# A nanobody against a Zygosaccharomyces Alba-like protein

The target is a DNA/RNA-binding protein Alba-like domain-containing protein from Zygosaccharomyces.

Target sequence, possibly a single domain: MSTVEYRNNETGLQLSNYSECLKFIQEHVVPDMLTGSIPNHEMSYRKVTKNDSIRRMIDRLQSESTPTICVFSYGPHIQKMLSILEIYTKTMYKENKSVKLHQWNKLNWFVNKVESCNELIHTRRRVPILVVIIERDDDQQTSKVQLESKGFTRQS

Starting nanobody, numbered sequentially along the chain: QVQLQESGGGLVQAGGSLRLSCAASGTFSSIDIMGWYRQAPGKEREFVATIIGGRITNYADSVKGRFTISRDNAKNTVYLQMNSLKPEDTAVYYCAVSATGARNLDYFEDYWGQGTQVTVSS

Predicted structure:
């Protein structure tokens, strides 16, 4: 039996329920990490699971109208997210060599409390949550300062 | 299960450099995140650096510009190049790896090394 926690509070989530976990991340984890740094109307959100089509997700990312996109995933879904971000970046540059994308990343964690089969031992394991902020406009010095103060690291 | 082998710690004068290594071996589906944490006496363990997917790096503010994390994907080995060392960098440095479990691909597990001592004399 396992119990998923965030910031020492039980969430009621099951890690296998990708939709509910990603909904929780969008509604609670991302806002905690940003704390008003970017207005909601300037940001689009993109959840990633390991089952997503890379091509379809690239199409969604390219079609976003907002200047900022928050892409996020957790646990075993992170590898797909990294592949999508790499291909998205290369595709955008190939289509317009003057485009400038700024990527910021930060990890957060679920804690999964797992009871052993003898129920006398509980183990706590961290499950990574990766949040990446993509800014599609250049020279946003304000966003750089805000994101760095929240612990984000710039990748590009 | 993942086994972590750390090396590279030691004693160095302020302004000097050290390079830490941590090799991951064992049974796993993939290793997505590797990183370094440190703990000074009487303090809580703190984040130093991570590398995600061999490309995406994240650093604590206190080490940015001085420390560089890198990864050899073929060897599943992470490195921490520590330059311009200060006495406040003195700590036990722990390697951490987050890997997808070999038996349950929906399960992600953390593994920690035993730590290596870094001491920076003034």
């Amino acid at each position: 039996m396992s119990t998923v926690e965030y910031r020492n509070n039980e969430t009621g989530l099951q890690l296998s329920n990708y939709s509910e976990c990603l909904k929780f991340i969008q509604e609670h984890v991302v806002p905690d990490m940003l704390t008003g740094s970017i207005p909601n109307h300037e940001m689009s959100y993109r959840k990633v699971t390991k089952n997503d089509s890379i091509r379809r997700m690239i199409d969604r990312l390219q079609s976003e109208s907002t200047p900022t996109i928050c892409v996020f995933s957790y646990g075993p879904h992170i590898q797909k997210m990294l592949s999508i971000l790499e291909i998205y970046t290369k595709t955008m540059y190939k289509e317009n060599k003057s485009v400038k994308l700024h990527q910021w990343n930060k990890l957060n964690w679920f804690v999964n409390k797992v009871e052993s089969c003898n129920e006398l031992i509980h183990t706590r394991r961290r499950v990574p949550i990766l949040v990446v902020i993509i800014e599609r406009d250049d020279d946003q010095q304000t966003s750089k300062v805000q994101l760095e103060s929240k612990g984000f690291t710039r990748q590009s | 299960q993942v086994q972590l082998q750390e090396s590279g710690g030691g004693l160095v004068q302020a302004g000097g450099s050290l390079r830490l290594s941590c090799a991951a071996s064992g049974t796993f589906s993939s290793i997505d995140i590797m990183g370094w944490y440190r703990q000074a006496p009487g303090k809580e363990r703190e984040f130093v650096a991570t590398i995600i997917g061999g490309r995406i790096t994240n650093y604590a503010d206190s080490v940015k510009g001085r420390f560089t994390i890198s990864r050899d994907n073929a060897k599943n080995t992470v490195y921490l190049q520590m330059n311009s060392l200060k006495p406040e960098d003195t700590a036990v440095y722990y390697c951490a790896v987050s890997a997808t479990g070999a038996r349950n691909l929906d399960y992600f597990e953390d593994y920690w090394g035993q730590g290596t001592q870094v001491t920076v004399s003034s």

All structures and effects on binding here come from computer prediction, so treat them as reasonable guesses rather than measurements.

1. What does Tyr59Thr do in CDR2, where the tyrosine's backbone hydrogen-bonds to the target's Thr153? The candidate is predicted to bind about as well as the start, which remains the working design. Threonine keeps the bond, probably because a backbone contact asks little of the side chain.

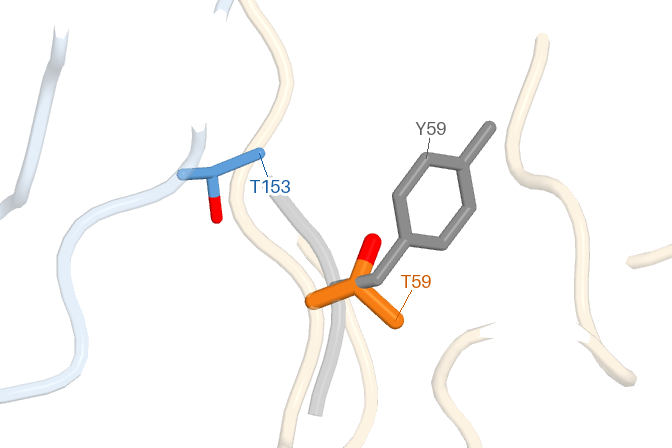
Tyr59Thr beside the target's Thr153, with the old side chain gray, the new one orange and target residues blue. Dashes in these pictures mark polar contacts in a single prediction; the text counts only contacts that most of the models share.

2. What about Asp32Asn/Asn58Asp? In CDR1, Asp32 grazes the target's Gln79, while Asn58 in CDR2 packs against and hydrogen-bonds to the target's Thr153. The pair is predicted to bind better and becomes the working design. Asn32 has no steady partner, but Asp58 keeps the hydrogen bond, adds one to the backbone of the target's Leu107 and lies against its Lys106. A negative charge may suit that lysine, though neither swap is tested alone.

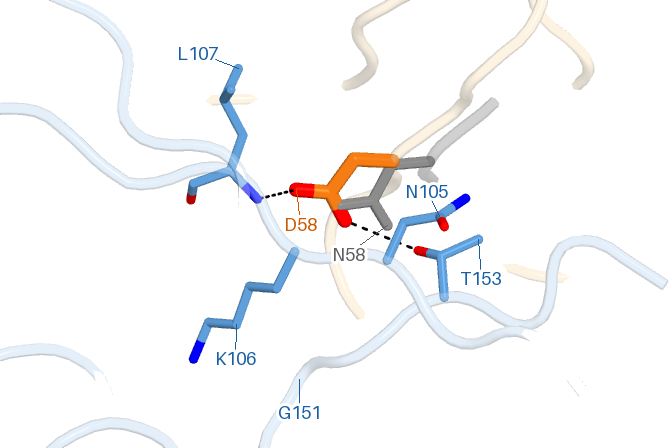
Asn58Asp among the target's Lys106, Leu107 and Thr153.

3. How does Asn32Asp/Phe108Leu/Asp110Tyr fare? Asn32 has no lasting contact; in CDR3, Phe108 rests on the target's Gly75, Pro76 and Pro128, and Asp110 forms a salt bridge with its Arg126. This candidate is predicted to bind far worse. No reliable docking arrangement emerges, so there are no contacts to show which swap is responsible.

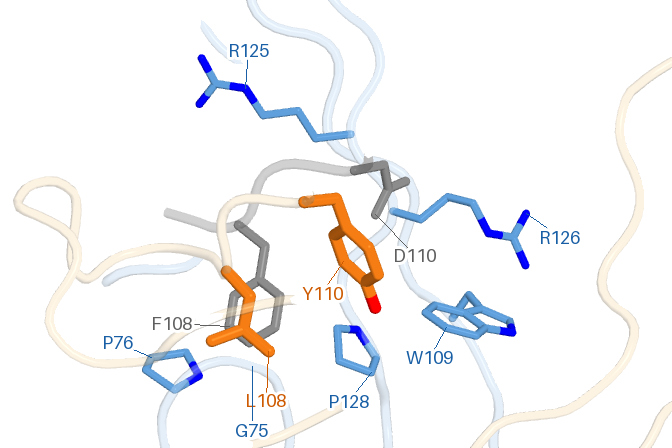
Phe108Leu and Asp110Tyr with the target's Gly75, Pro76, Arg126 and Pro128.

4. And Asn32Asp/Thr100Pro/Asp110Tyr? Here the swaps at 32 and 110 accompany one at Thr100, a CDR3 residue lying against the target's Pro76. Again the design is predicted to bind far worse. Asp32 only brushes the target's Gln79, Pro100 finds no steady partner, and Tyr110 trades the salt bridge for packing on the target's Arg125 and a hydrogen bond to its Arg126 backbone. The binder's Ile31 also leaves the target's Gln79. That exchange may not pay in this setting, but the swaps cannot be separated.

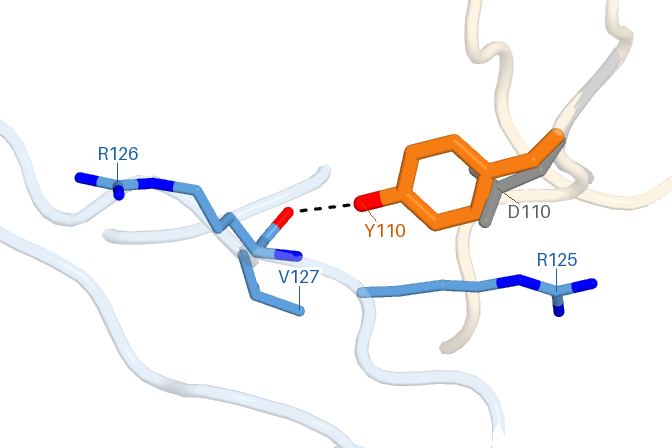
Asp110Tyr near the target's Arg125 and Arg126, with the old binder laid onto the new pose.

5. What happens to CDR2 with Ile52Leu/Asp58Asn/Tyr59Ser? Ile52 touches the target's Leu82 and Leu107, Asp58 engages its Lys106, Leu107 and Thr153, and Tyr59 rests on that threonine. The result is predicted to bind far worse. Leu52 leaves the target's Leu107 for its Ile78 and Leu130, Ser59 keeps only the backbone bond, and Asn58 hydrogen-bonds to the target's Asn105 backbone in place of its earlier partners. CDR3 also loses packing on the target's Pro76, suggesting that the disturbance spreads beyond one loop.

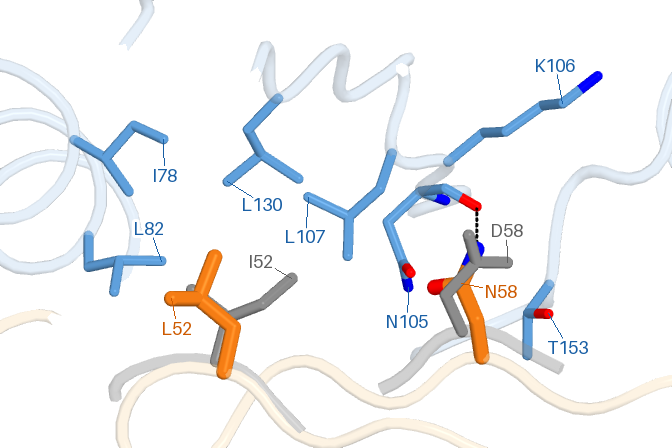
Asp58Asn and Ile52Leu with the target's Ile78, Leu82, Asn105, Leu107 and Thr153.

6. What does Thr100Pro do alone, replacing the threonine that sits against the target's Pro76? It is predicted to bind better, and is carried into the working design. Pro100 has no steady contact here; the binder's Ile33 gains the target's Trp109, while its Asp106 loses a salt bridge to the target's Lys50. These contacts do not clearly explain the gain, but proline may stiffen CDR3 in a useful shape.

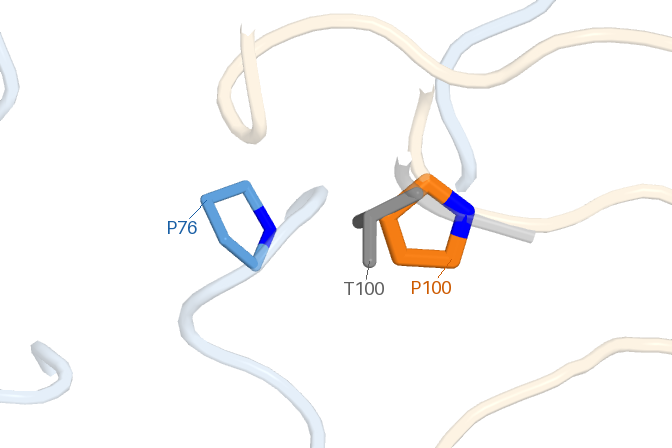
Thr100Pro beside the target's Pro76.

7. How does CDR3 take Ser98Gln, given that the serine touches the target's Trp109 and hydrogen-bonds to its Arg126? The candidate is predicted to bind worse. Glutamine packs against both and bonds to the arginine's backbone, but the binder's Ile33 loses the tryptophan. The longer side chain may crowd a spot that serine fits.

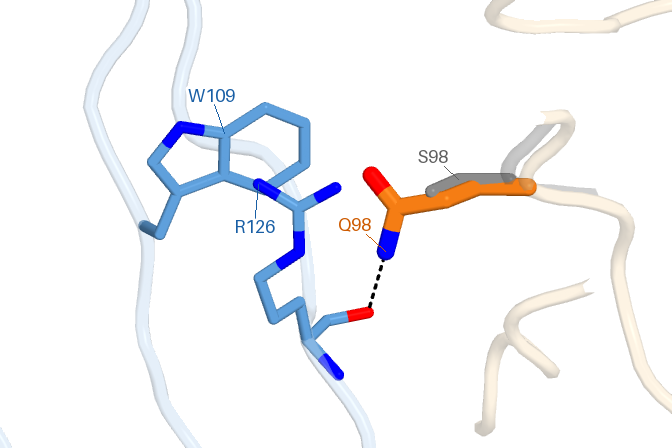
Ser98Gln with the target's Trp109 and Arg126.

8. What comes of Thr57Ile/Leu105Ile/Phe108Leu? The backbone of Thr57 in CDR2 bonds to the target's Asn105; in CDR3, Leu105 skims the target's Pro76 and Phe108 covers its Gly75 and Pro128. Together the swaps are predicted to bind far worse. Ile57 adds a backbone bond to the target's Gln155 and Ile105 stays peripheral. Leu108 keeps only the target's Pro128, and the binder's Ser98 comes off the target's Trp109. Thinner CDR3 packing may contribute, though no single swap can be blamed.

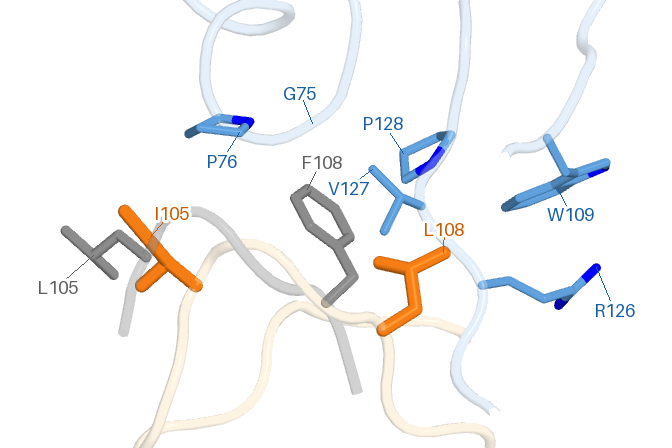
Phe108Leu and Leu105Ile near the target's Gly75, Pro76 and Pro128.

9. Where does Ile52Leu/Arg55Ser/Asp110Leu lead? Ile52 sits on the target's Leu107, the backbone of Arg55 bonds to its Gln155, and Asp110 pairs with its Arg126. This design is predicted to bind far worse. Leu52 keeps its partner, but Ser55 barely reaches the glutamine and Leu110 holds nothing steadily. The binder's Thr50, Ile56 and Thr57 also lose contacts, so both CDR loops probably loosen.

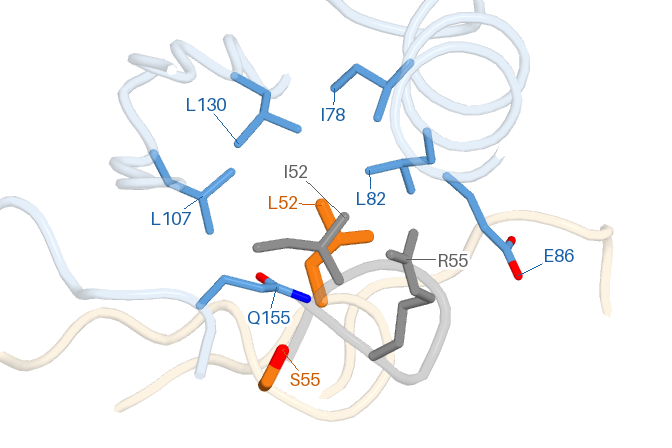
Ile52Leu and Arg55Ser with the target's Leu82, Leu107 and Gln155.

10. What if Thr50Trp puts a large ring where a CDR2 threonine meets the target's Leu107? It is predicted to bind worse. Tryptophan touches the same leucine and gains no other partner, while the binder's Asp58 comes away from the target's Lys106. The bulk may simply displace a neighbor.

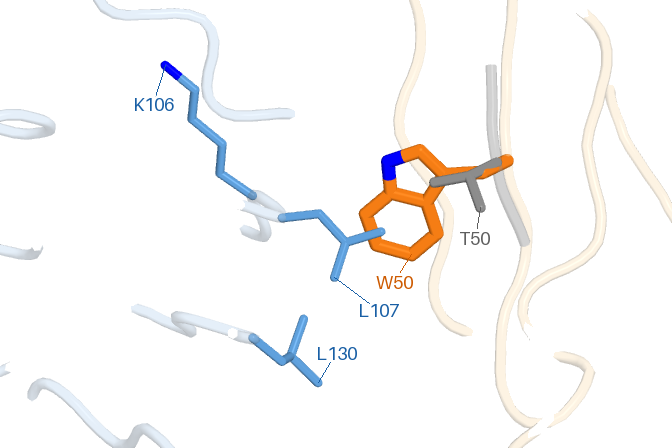
Thr50Trp near the target's Lys106 and Leu107.

11. Does Glu109Met matter, when this CDR3 glutamate only grazes the target's Arg125? The swap is predicted to bind far worse. Methionine makes equally little contact, yet the nanobody shifts. Its Tyr37 loses a hydrogen bond to the target's Arg126 and its Thr50 leaves the target's Leu107, while its Phe47 replaces Ile33 on the target's Trp109. Local contacts explain little, though negative charge near the target's arginines may help from a distance.

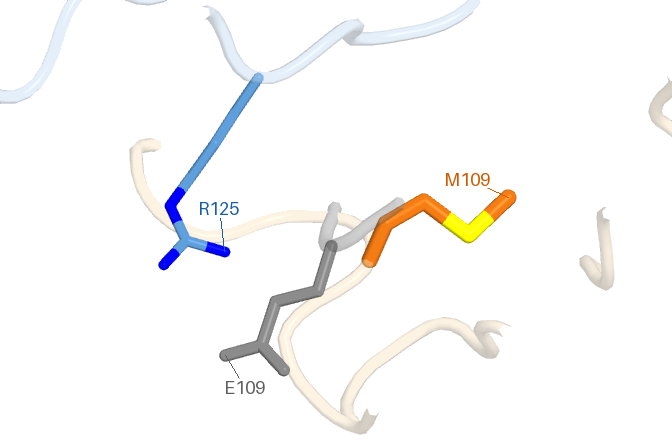
Glu109Met beside the target's Arg125.

12. What do two aromatic rings, Ser30Tyr/Ile56Trp, bring? Ser30 in CDR1 hydrogen-bonds to the target's Gln79, and Ile56 in CDR2 nestles against its Leu82, Asn105 and Leu130. The pair is predicted to bind worse. Tyr30 loses the bond. Trp56 leaves the target's Leu130 and reaches its Leu85, Val132 and Gln155, but the binder's Arg55 and Tyr59 lose their backbone bonds. The wider reach may come at the expense of how CDR2 sits.

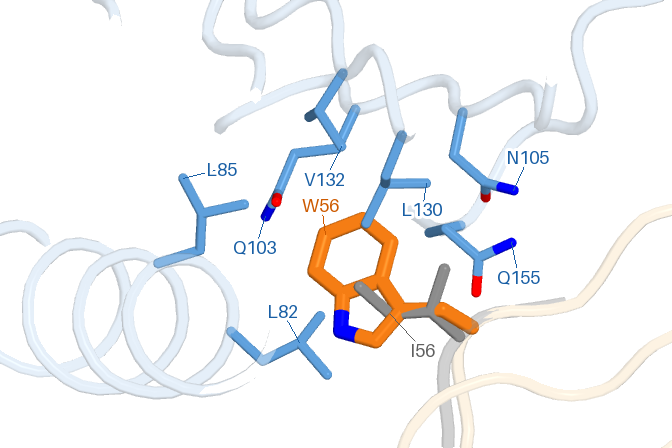
Ile56Trp among the target's Leu82, Leu85, Asn105, Val132 and Gln155.

13. What follows from Asp58Gly, which removes the side chain engaging the target's Lys106, Leu107 and Thr153? The candidate is predicted to bind far worse. Glycine hardly touches the leucine and makes neither hydrogen bond, and the binder's Lys64 loses its bond to the target's Gly151 backbone. As a single swap, this suggests that the aspartate anchors CDR2, although glycine's flexibility could also contribute.

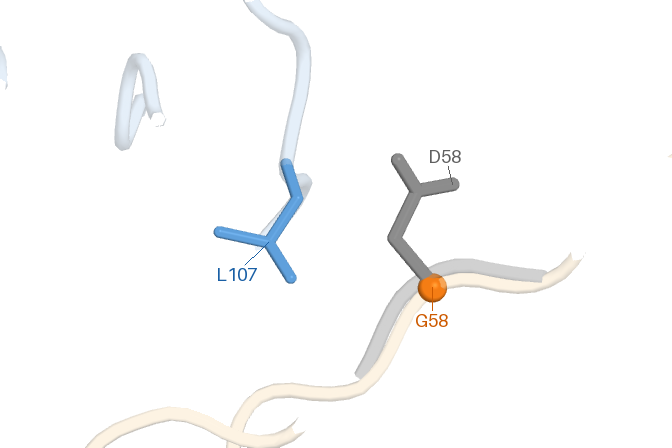
Asp58Gly near the target's Leu107, with the old binder laid onto the new pose.

14. How about Ile33Met/Asp110Phe? Ile33 in CDR1 spans the target's Leu107, Trp109 and Pro128, and Asp110 holds the salt bridge to its Arg126. These swaps are predicted to bind far worse. Met33 misses the leucine, Phe110 settles on the tryptophan, and the binder's Ser98 loses both its partners. The new ring may intrude on that serine's space while offering the arginine no hydrogen bond.

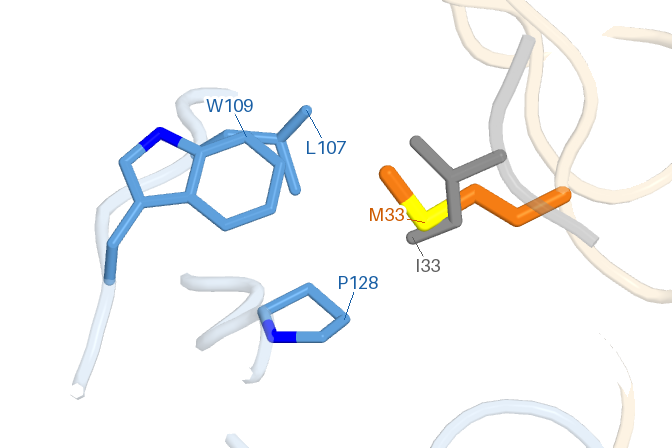
Ile33Met with the target's Leu107, Trp109 and Pro128.

15. What does CDR3 make of Leu105Pro/Phe108Leu/Asp110Tyr? Leu105 brushes the target's Pro76, Phe108 lies on its Gly75 and Pro128, and Asp110 pairs with its Arg126. The combination is predicted to bind better and becomes the working design. The nanobody shifts: Pro105 remains peripheral, Leu108 covers the target's Gly75 and Pro76, and Tyr110 packs on its Arg125 and bonds to its Arg126 backbone. Framework residues Tyr37 and Phe47 now pack against the target's Arg126, offsetting perhaps the lost Tyr37 hydrogen bond and lost packing by Ile33 and Thr50. Leu108 and Tyr110 both appeared in poorer candidates, so their value seems to depend on context, possibly a loop shaped by Pro100 and Pro105.

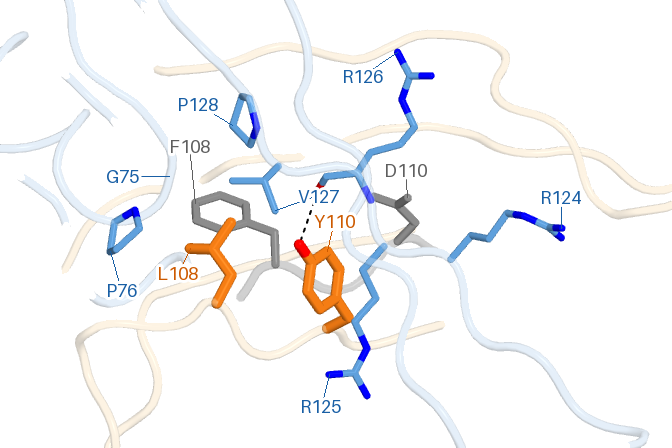
Phe108Leu and Asp110Tyr with the target's Gly75, Pro76, Arg125 and Arg126.

16. What is the effect of Ile33Leu/Tyr107Trp/Tyr110Val? Ile33 touches the target's Pro128, Tyr107 in CDR3 rests on its Leu15 and Ser16 and hydrogen-bonds to the serine, and Tyr110 engages its Arg125 and Arg126. This candidate is predicted to bind far worse. The complex cannot be modelled with confidence, so losing the tyrosine hydroxyls is only a possible explanation.

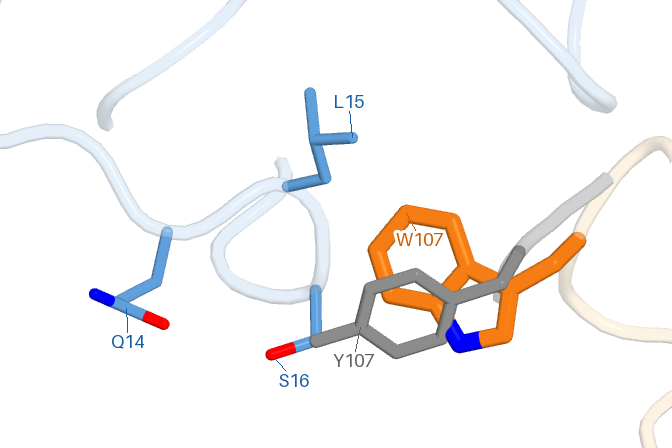
Tyr107Trp near the target's Gln14, Leu15 and Ser16.

17. How does Asp106Glu compare, when the CDR3 aspartate now touches the target's Ser16 and again forms a salt bridge with its Lys50? It is predicted to bind far worse. Glutamate keeps the serine contact but loses the bridge. The charge is unchanged, so the extra methylene probably misplaces the carboxylate in this pose.

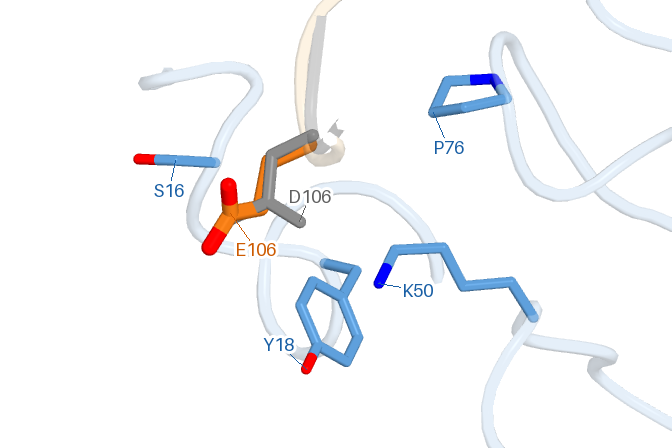
Asp106Glu with the target's Ser16 and Lys50.

18. What about Ser30Arg/Ile31Thr/Ile56Pro? Ser30 bonds to the target's Gln79, its neighbor Ile31 has no stable contact, and Ile56 lies on the target's Asn105, Leu107 and Leu130. The design is predicted to bind worse. Pro56 keeps those partners and Thr31 reaches the glutamine, but Arg30 loses the hydrogen bond. The binder's Tyr107 also loses its bond to the target's Ser16, and its Tyr37 leaves the target's Arg126. These losses may outweigh the added packing.

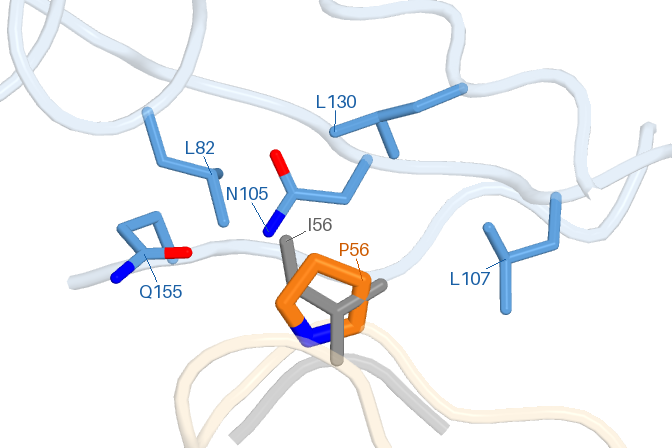
Ile56Pro among the target's Asn105, Leu107 and Leu130.

The best design is candidate 15, carrying Asp32Asn/Asn58Asp/Thr100Pro/Leu105Pro/Phe108Leu/Asp110Tyr. It is predicted to bind far better than the start, with a confidently modelled interface.

Final sequence: QVQLQESGGGLVQAGGSLRLSCAASGTFSSINIMGWYRQAPGKEREFVATIIGGRITDYADSVKGRFTISRDNAKNTVYLQMNSLKPEDTAVYYCAVSAPGARNPDYLEYYWGQGTQVTVSS

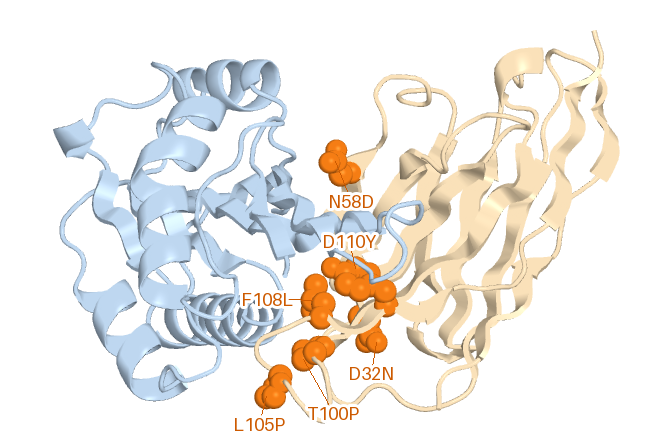
The whole final complex, with the target pale blue, the binder pale orange and the side chains that differ from the start as orange spheres.

So what does this target want from a binder? The predictions favor moderately sized hydrophobic side chains, here Ile33, Ile52 and Ile56, over the strand surface formed by the target's Leu107, Pro128 and Leu130. Beside them they favor Asp58, which ends up against the target's Leu107 and hydrogen-bonded to its Trp109. Around the target's Arg125 and Arg126, they favor the aromatic Tyr37, Phe47 and Tyr110, with Glu109 retained nearby.

Against the target's loops, the predictions favor a short acid at binder position 106 for Lys50, a tyrosine at 107 for Leu15 and Ser16, and nonpolar Pro100 and Leu108 for Pro76. A small hydrogen-bonding residue at binder position 30 appears to suit the target's Gln79. Pro105, Leu108 and Tyr110 are supported only as a set.

The predictions argue against adding bulk at binder positions 50 and 98, and less directly at 30 and 56. They also disfavor stripping the side chain from 58, replacing the acid at 109 with methionine, or lengthening the acid at 106.